# Mutating an antibody Fv against a lysozyme inhibitor LprI-like protein

The target is a lysozyme inhibitor LprI-like N-terminal domain-containing protein from Paracoccaceae, possibly just one domain of it.

Target (residues unprefixed): MTRPILSATLLCLWALPALSQTPDCANTMVQYELNICAEMDWQEADDDLNRAYKEVMAEMKAMDTNLPPELQGAEDALRSAQRAWIDYRDANCSTAGFQMRGGSAERLVVYGCLRQMTLERTEELRALVAF

Starting Fv (heavy chain H:, light chain L:, each numbered sequentially): VH: EVQLLESGGGVVQPGGSLRLSCAASGFTLSNHTMNWVRQAPGRGLEWVSAIRRRDGKTYYADSVKGRFTISRDNSKNTLYLQMNSLRAEDTAVYYCAKRSIQEIVSGITTVMDYWGQGTLVTVSS VL: DIVMTQSPLSLPVTPGEPASISCRSSQSLLNTMGQNRLDWYLQKPGQSPQLLIYLASNRASGVPDRFSGSGSGTDFTLKISRVEAEDVGVYYCMQAFVKPYTFGQGTRLEIK

The two are predicted to dock like this:
């Protein structure tokens, strides 16, 4: 901001950044906002996935520590599976988005697919260590 | 326009209870993940708890799990932290903080960009 | 929990000179979207923390361009190209990758 507004004491409260408008995701009917809300839902699912992955990876590393070197590989197997799953997720959800290809709702379909696959993967990972 | 105003801090004996409030204005509380972060005197920042936007899933640091409860009252646009079984190490300034959507070139992210002024909790015998 | 390690913990700087703060995480902060979930905060004396940098390298609104962030995975750096008196305070990195979120110990920047 190039114009002086107020004294330095008041600038602490006035130095807040310009707000990015957060949609009311419960009530919006605007496609642009629906797309943002769907992306937020996917990011929240991804956050939960990363937490589950961290927990399961710790168990895989512990398993390897308890194995002779020639039988180790749990950590590498999980890492490889997760990388392959990410590639599959992206391709699968790109395919799903073709239902709305070229339209403003294409992103909504893609984010919905990404979210659902991410929720399912989180359950799969947690099942690996439920025993 | 976004404002967060913590209250409810004070002096309490070990084993006691206290409820902190964070009154929000300028935004709808339930549309944003809300956090409590604390700072012991002369120490660094420690994340304490969060309540997720919309569905209200809650998360806690291990140091407070089972003793603290985060909640919100959407009709009052107010976030709460119920603190039970307080210990000396819980002595800190407690901040509430809001996560906001930030657009980026590749999509969106969220950032913890609005913080209250904090309320002091002192646990001493 | 992910451990965040900052260095240095104390950083005296002559005004006009550059400053650099390192932050290292105990594991990668890269999510499945390719975002490095590392944020930087400044807490000026007597104030609440304020966001400086998000996703390792993006300046928050109103933050001067003398502040820059870089790094990926586990190693991150905050740089101030020319320190000014108003930059005094404690700088924290925070991982926003998985809850519980965790902060570095803080780097106290002071004018010598």
């Amino acid at each position: 901001m190039t114009r002086p507004i107020l004294s330095a004491t008041l600038l602490c409260l006035w130095a807040l950044p310009a707000l990015s408008q957060t949609p009311d995701c419960a009530n919006t009917m605007v496609q642009y906002e629906l797309n943002i809300c769907a992306e937020m839902d996917w990011q929240e699912a991804d956050d939960d996935l990363n937490r589950a992955y961290k927990e399961v990876m710790a168990e895989m590393k512990a398993m390897d520590t308890n194995l002779p070197p020639e039988l180790q590989g749990a950590e590498d197997a999980l890492r490889s599976a997760q990388r392959a799953w990410i590639d599959y997720r992206d391709a699968n959800c790109s395919t799903a988005g073709f239902q709305m290809r070229g339209g403003s709702a294409e992103r909504l379909v893609v984010y919905g697919c990404l979210r659902q696959m991410t929720l399912e993967r989180t359950e799969e990972l947690r099942a690996l260590v439920a025993f | 326009e976004v404002q967060l105003l913590e209250s409810g801090g004070g002096v309490v004996q070990p084993g006691g209870s206290l409820r902190l409030s964070c009154a929000a204005s300028g935004f709808t509380l339930s549309n944003h993940t809300m956090n409590w972060v604390r700072q012991a005197p002369g120490r660094g920042l420690e994340w304490v708890s969060a309540i997720r936007r919309r569905d209200g899933k809650t998360y806690y640091a291990d140091s407070v799990k089972g003793r603290f409860t985060i909640s919100r009252d959407n009709s009052k646009n107010t976030l709460y932290l119920q603190m039970n079984s307080l210990r000396a190490e819980d002595t800190a300034v407690y901040y509430c903080a809001k996560r906001s959507i930030q657009e980026i070139v590749s999509g969106i992210t969220t950032v913890m960009d609005y913080w209250g002024q904090g309320t002091l909790v002192t646990v001493s015998s | 929990d992910i451990v965040m390690t900052q260095s240095p913990l104390s950083l005296p700087v002559t005004p006009g000179e550059p400053a650099s703060i390192s932050c290292r995480s105990s594991q990668s902060l890269l999510n499945t979207m390719g975002q490095n979930r590392l944020d930087w905060y400044l807490q000026k004396p007597g104030q609440s923390p304020q966001l400086l940098i998000y996703l390792a390298s993006n300046r928050a609104s109103g933050v001067p361009d003398r502040f820059s962030g870089s790094g990926s995975g586990t190693d991150f750096t905050l740089k101030i190209s020319r320190v000014e008196a108003e930059d005094v305070g404690v700088y924290y990195c925070m991982q926003a990758f998985v809850k519980p979120y965790t902060f570095g110990q803080g780097t106290r920047l002071e004018i010598k």

All structures and binding effects described here come from computation, and none has been measured.

## H:R53K

Q: With the starting design as the reference, what does H:R53K do?

A: It is predicted to be very damaging. In CDR-H2, H:R53 rests against M40 and E44 and forms salt bridges with D41 and E44. The lysine variant cannot be placed reliably on the target. Since the charge is kept, arginine's reach and broad guanidinium group are probably what matter. The reference stays.

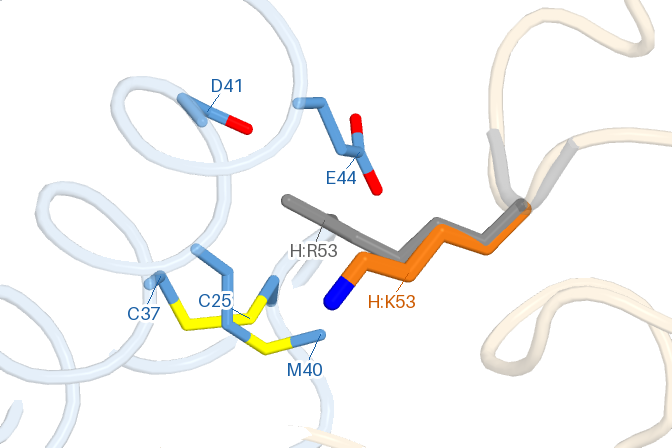
H:R53K overlaid on the earlier pose near C37, M40, D41 and E44, with the old side chain gray, the new one orange and target residues blue. The close-ups each come from a single predicted structure, whose polar contacts are dashed; the discussion ignores those that don't recur across predictions.

## H:S106T + L:N31Y

Q: How does the Fv fare with H:S106T + L:N31Y?

A: Predicted binding is sharply reduced. H:S106 in CDR-H3 only grazes E39, and threonine finds no lasting contact. L:N31 in CDR-L1 brushes D46 and N50, whereas tyrosine lies against D46 and hydrogen-bonds to it. However, the pose moves, L:T32 loses its hold on D46, and H:I101 leaves I36. The tyrosine may displace its neighbor, though the two mutations cannot be separated. Neither is kept.

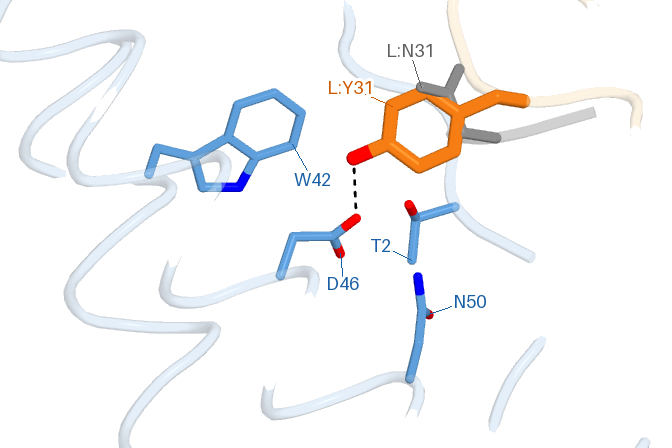
L:N31Y near W42, D46 and N50, with the old binder overlaid on the new pose.

## H:R54I + L:V98Y

Q: What follows from H:R54I + L:V98Y?

A: The modelled interaction gets stronger. In CDR-H2, H:R54 lies against C25, while isoleucine meets D41 instead. In CDR-L3, L:V98 touches N50 and K54, and tyrosine extends this to D47 and R51, plausibly because its broad ring covers more of the helix. H:N31 also gains contact with D24 and hydrogen bonds to the P23 and C25 backbone, although H:R53 lets go of E44. The pair shares the credit and becomes the reference.

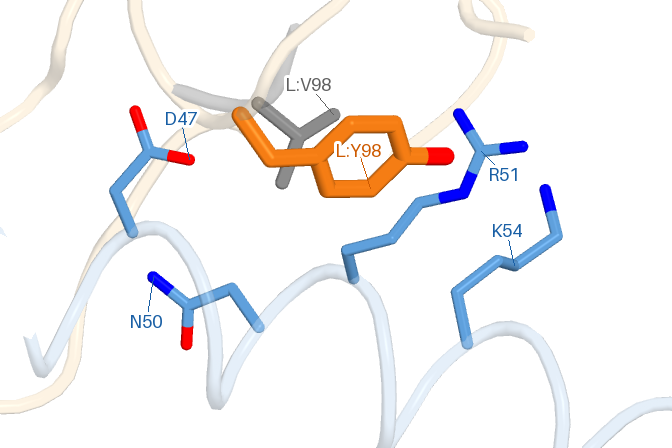
L:V98Y beside D47, N50, R51 and K54.

## H:E103D + L:Y98K

Q: What is the effect of H:E103D + L:Y98K?

A: This variant is strongly disfavored by the calculation. In the reference, H:E103 in CDR-H3 only skims Y32, while L:Y98 covers D47, N50, R51 and K54. No dependable pose emerges for the variant. Losing the ring and putting a positive charge beside R51 and K54 is a likely cause, but the shorter aspartate may contribute. Both mutations are dropped.

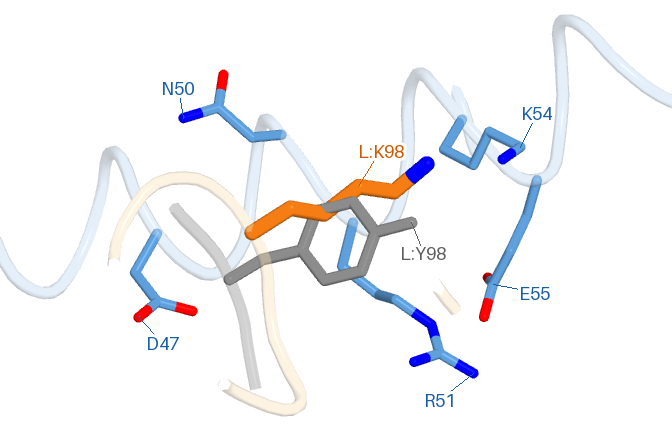
L:Y98K overlaid on the earlier pose near D47, N50, R51 and K54.

## H:Q102I + L:S61D

Q: How does H:Q102I + L:S61D compare with the reference?

A: It is predicted to bind worse. H:Q102 in CDR-H3 grazes S20, and L:S61 in CDR-L2 has no stable partner. Both replacements merely brush L19. Elsewhere, H:R52 and H:R53 gain salt bridges to E44, while H:T33 loses its hydrogen bond to E44 and H:I54 leaves D41. These mixed changes do not clearly explain the result. The reference stands.

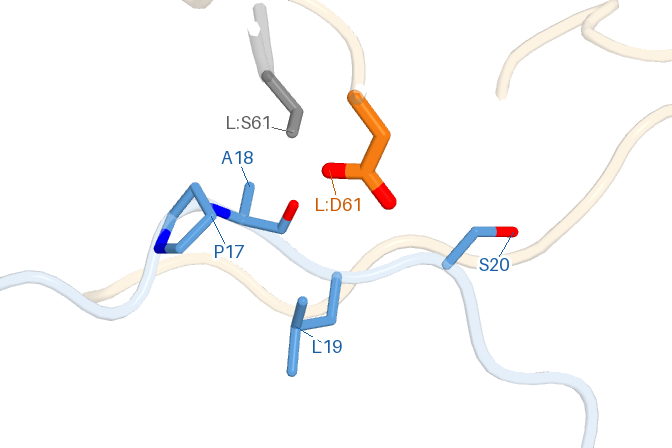
L:S61D near P17, A18, L19 and S20.

## H:I54S + H:I101V

Q: What happens with H:I54S + H:I101V?

A: Predicted binding is improved. H:I54 sits against D41, whereas serine hydrogen-bonds to E44, and a small hydroxyl seems well suited to this acidic patch. In CDR-H3, H:I101 touches T22, I36 and M40. Valine gives up I36 but adds Q21 and a backbone hydrogen bond to T22.

Nearby, H:R52 gains a salt bridge to E44, and H:R53 reaches E44 and the C37 backbone. Hydrogen bonds from H:N31 and H:T33 are lost. Neither mutation is tested alone, and both enter the reference.

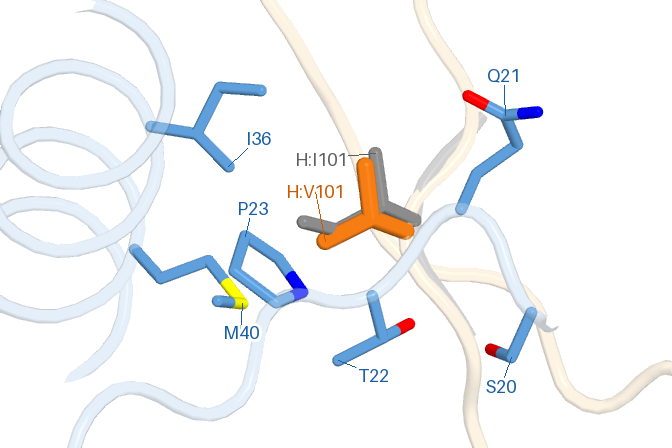
H:I101V among Q21, T22, I36 and M40.

## H:I108K + L:F97T

Q: What does the calculation make of H:I108K + L:F97T?

A: The pair is predicted to be severely damaging. H:I108 in CDR-H3 lies against E39 and M40 and makes backbone hydrogen bonds to E39 and Q43, while L:F97 in CDR-L3 rests on N50. The variant has no trustworthy pose. Lysine may fit poorly beside M40, or threonine may be too small to replace the ring. Neither is carried forward.

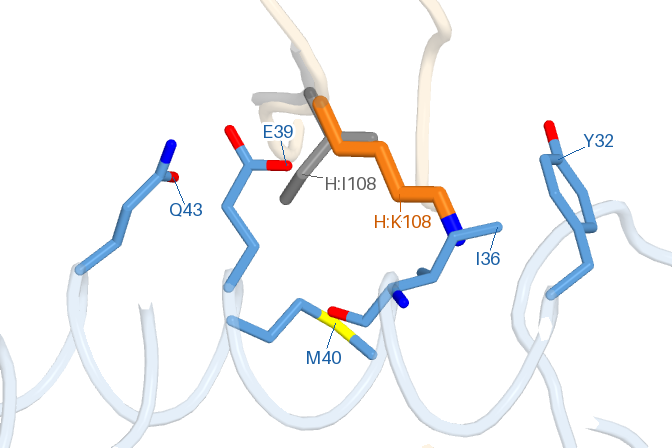
H:I108K overlaid on the earlier pose near I36, E39, M40 and Q43.

## H:I108V

Q: What does H:I108V do on its own?

A: It is predicted to be tolerated, with little change either way. Valine keeps the backbone hydrogen bonds to E39 and Q43, still touches E39, and trades M40 for I36. H:H32 also gains a hydrogen bond to T22. Either branched hydrophobic side chain apparently supports this backbone arrangement. The reference keeps isoleucine.

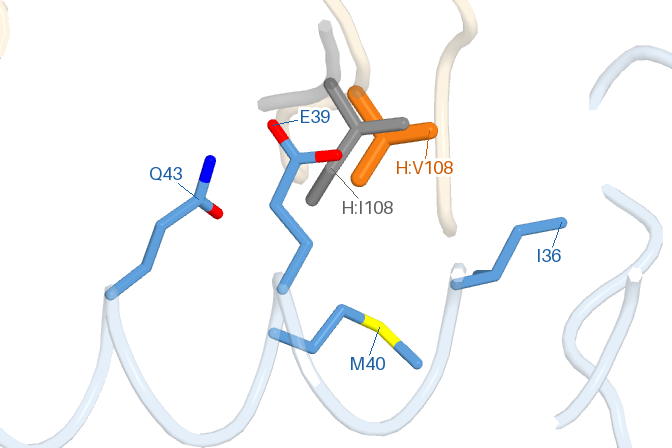
H:I108V beside I36, E39, M40 and Q43.

## L:Q27W

Q: How does L:Q27W affect the design?

A: The calculation favors it. In CDR-L1, L:Q27 hydrogen-bonds to K54, whereas tryptophan spreads across Y53, K54 and M57. L:I2 also gains contact with K54, and L:Y98 with D47. An aromatic ring, a methionine and the aliphatic stem of a lysine offer a largely nonpolar surface, and covering it probably outweighs the lost hydrogen bond. This variant becomes the reference.

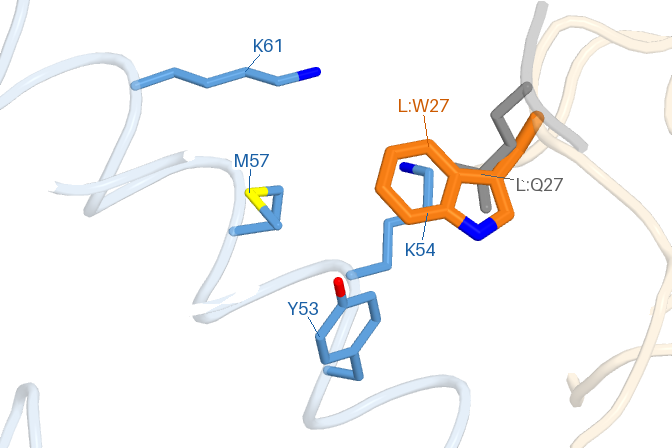
L:Q27W near Y53, K54, M57 and K61.

## H:E103F

Q: What comes of H:E103F?

A: Predicted binding is essentially unchanged. H:E103 hydrogen-bonds to Y32 in the current reference, while phenylalanine leans on L19 and I36. H:V101 loses Q21. The new hydrophobic contacts seem to roughly offset the losses, suggesting that the bond to Y32 is replaceable. Glutamate stays.

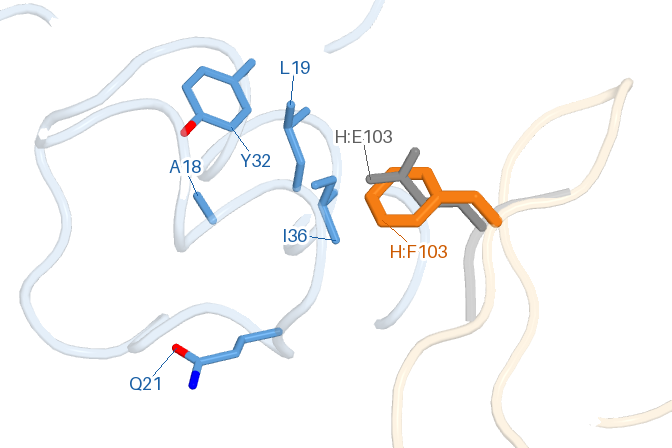
H:E103F near L19, Q21, Y32 and I36.

## L:S61T + L:Y101V

Q: Where does L:S61T + L:Y101V leave the design?

A: The modelled interaction gets weaker. Neither serine nor threonine at L:61 holds a contact, and valine loses the faint touch that L:Y101 in CDR-L3 makes with D47. Yet the pose shifts: H:K57 and H:Y59 lose D48, H:R53 loses the C37 backbone, and H:R52 nears the like-charged R51. New hydrogen bonds to the S20 and T22 backbone apparently do not compensate. L:Y101 may help support the neighboring loops, but this pair cannot establish that. The reference is retained.

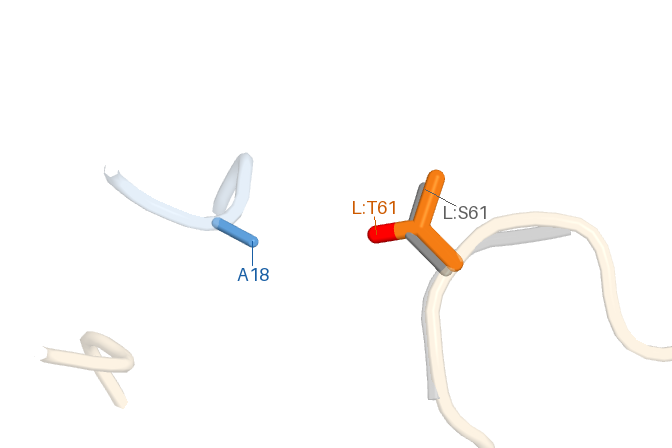
L:S61T near A18, with the old binder overlaid on the new pose.

## H:R52K + H:T109E

Q: What is the outcome of H:R52K + H:T109E?

A: The variant is predicted to bind much worse. H:R52 in CDR-H2 forms salt bridges with both E44 and D48. Lysine still touches E44 but bridges only to D48. In CDR-H3, glutamate turns the slight contact of H:T109 with Q43 into a hydrogen bond. Meanwhile, H:K57 loses D48 and H:T110 loses M40. A thinner salt-bridge network and an added negative charge near an acidic helix may both hurt. The pair is set aside.

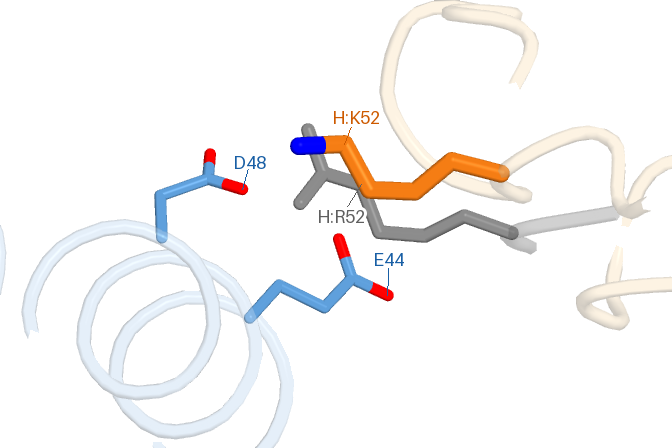
H:R52K beside E44 and D48.

## H:H32N + H:I108V

Q: How does H:H32N + H:I108V perform?

A: Predicted binding stays about the same. H:H32 in CDR-H1 rests against T22, and asparagine hydrogen-bonds to it instead. H:V108 again keeps the backbone bonds to E39 and Q43 while swapping M40 for I36, and H:V101 loses Q21. Since H:I108V made little difference earlier, H:H32N also appears tolerated. The reference does not change.

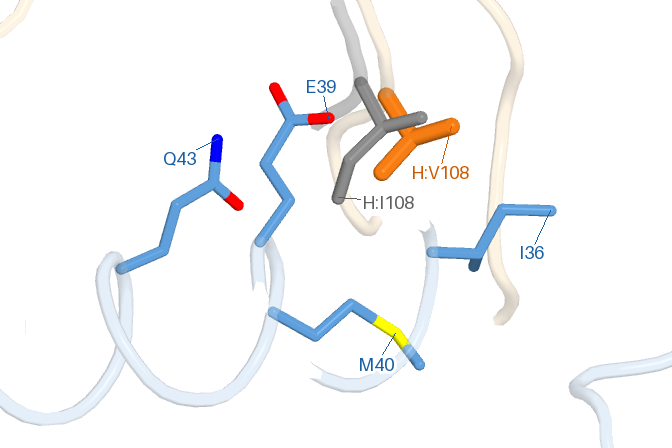
H:I108V near I36, E39, M40 and Q43.

## H:R52K + H:D113A

Q: What results from H:R52K + H:D113A?

A: Predicted binding is reduced. Lysine touches E44 but makes neither of arginine's salt bridges to E44 and D48. H:D113 in CDR-H3 has no regular partner, whereas alanine meets L19, and H:V101 loses Q21. Both variants carrying H:R52K are disfavored, which points toward the arginine being important, although it is never changed alone. Neither mutation is kept.

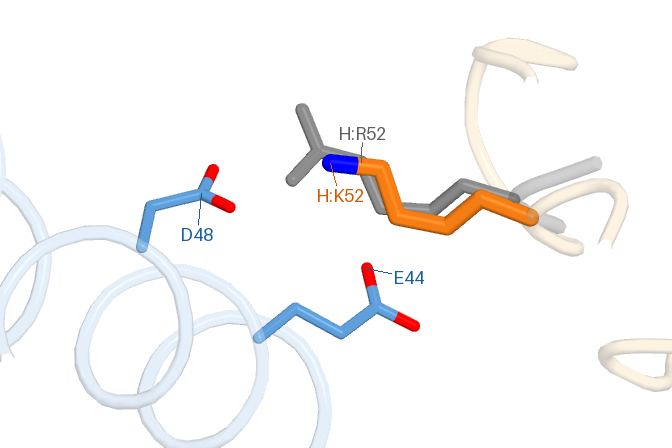
H:R52K with E44 and D48.

## The resulting design

The best design overall carries H:R54S + H:I101V + L:Q27W + L:V98Y. It is predicted to bind far better than the starting Fv, and its interface is modelled with confidence.

Sequence: VH: EVQLLESGGGVVQPGGSLRLSCAASGFTLSNHTMNWVRQAPGRGLEWVSAIRRSDGKTYYADSVKGRFTISRDNSKNTLYLQMNSLRAEDTAVYYCAKRSVQEIVSGITTVMDYWGQGTLVTVSS VL: DIVMTQSPLSLPVTPGEPASISCRSSWSLLNTMGQNRLDWYLQKPGQSPQLLIYLASNRASGVPDRFSGSGSGTDFTLKISRVEAEDVGVYYCMQAFYKPYTFGQGTRLEIK

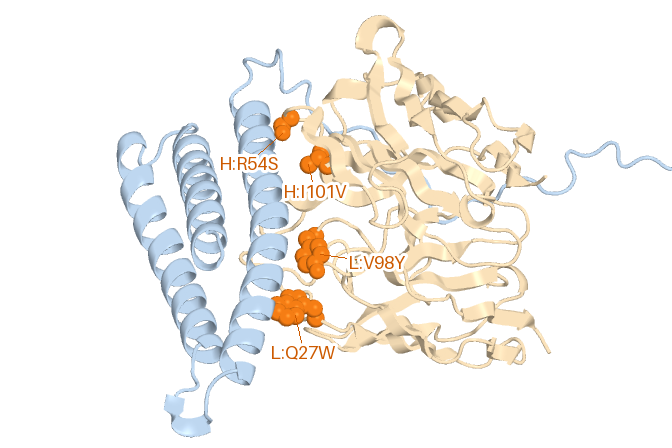
The whole final complex, with the target pale blue, the binder pale orange and side chains that differ from the start as orange spheres.

## What this target wants from a binder

The predictions favor positive and hydrogen-bonding side chains in CDR-H2, facing the acidic D41, E44 and D48. Arginine is preferred at H:53 and probably at H:52, with H:K57 and H:Y59 holding D48 and a small serine at H:54 reaching E44.

Around T22, E39 and M40, they favor compact branched residues: valine at H:101, adopted together with H:S54, and isoleucine or valine at H:108, whose backbone bonds to E39 and Q43. H:32 and H:103 appear more permissive.

On the light chain, large aromatics are favored. The clearest case is tryptophan at L:27 over Y53, K54 and M57, while tyrosine at L:98, adopted as part of a pair, covers D47, N50, R51 and K54. L:T32 and L:M33 hold the patch around D46, and L:F97 rests on N50.

The calculations argue against lysine at H:53 and, from paired mutations only, against lysine at H:52, H:108 or L:98, tyrosine at L:31 and shrinking L:F97 or L:Y101. They also suggest avoiding new contacts that come at the cost of the established ones to D46 and D48.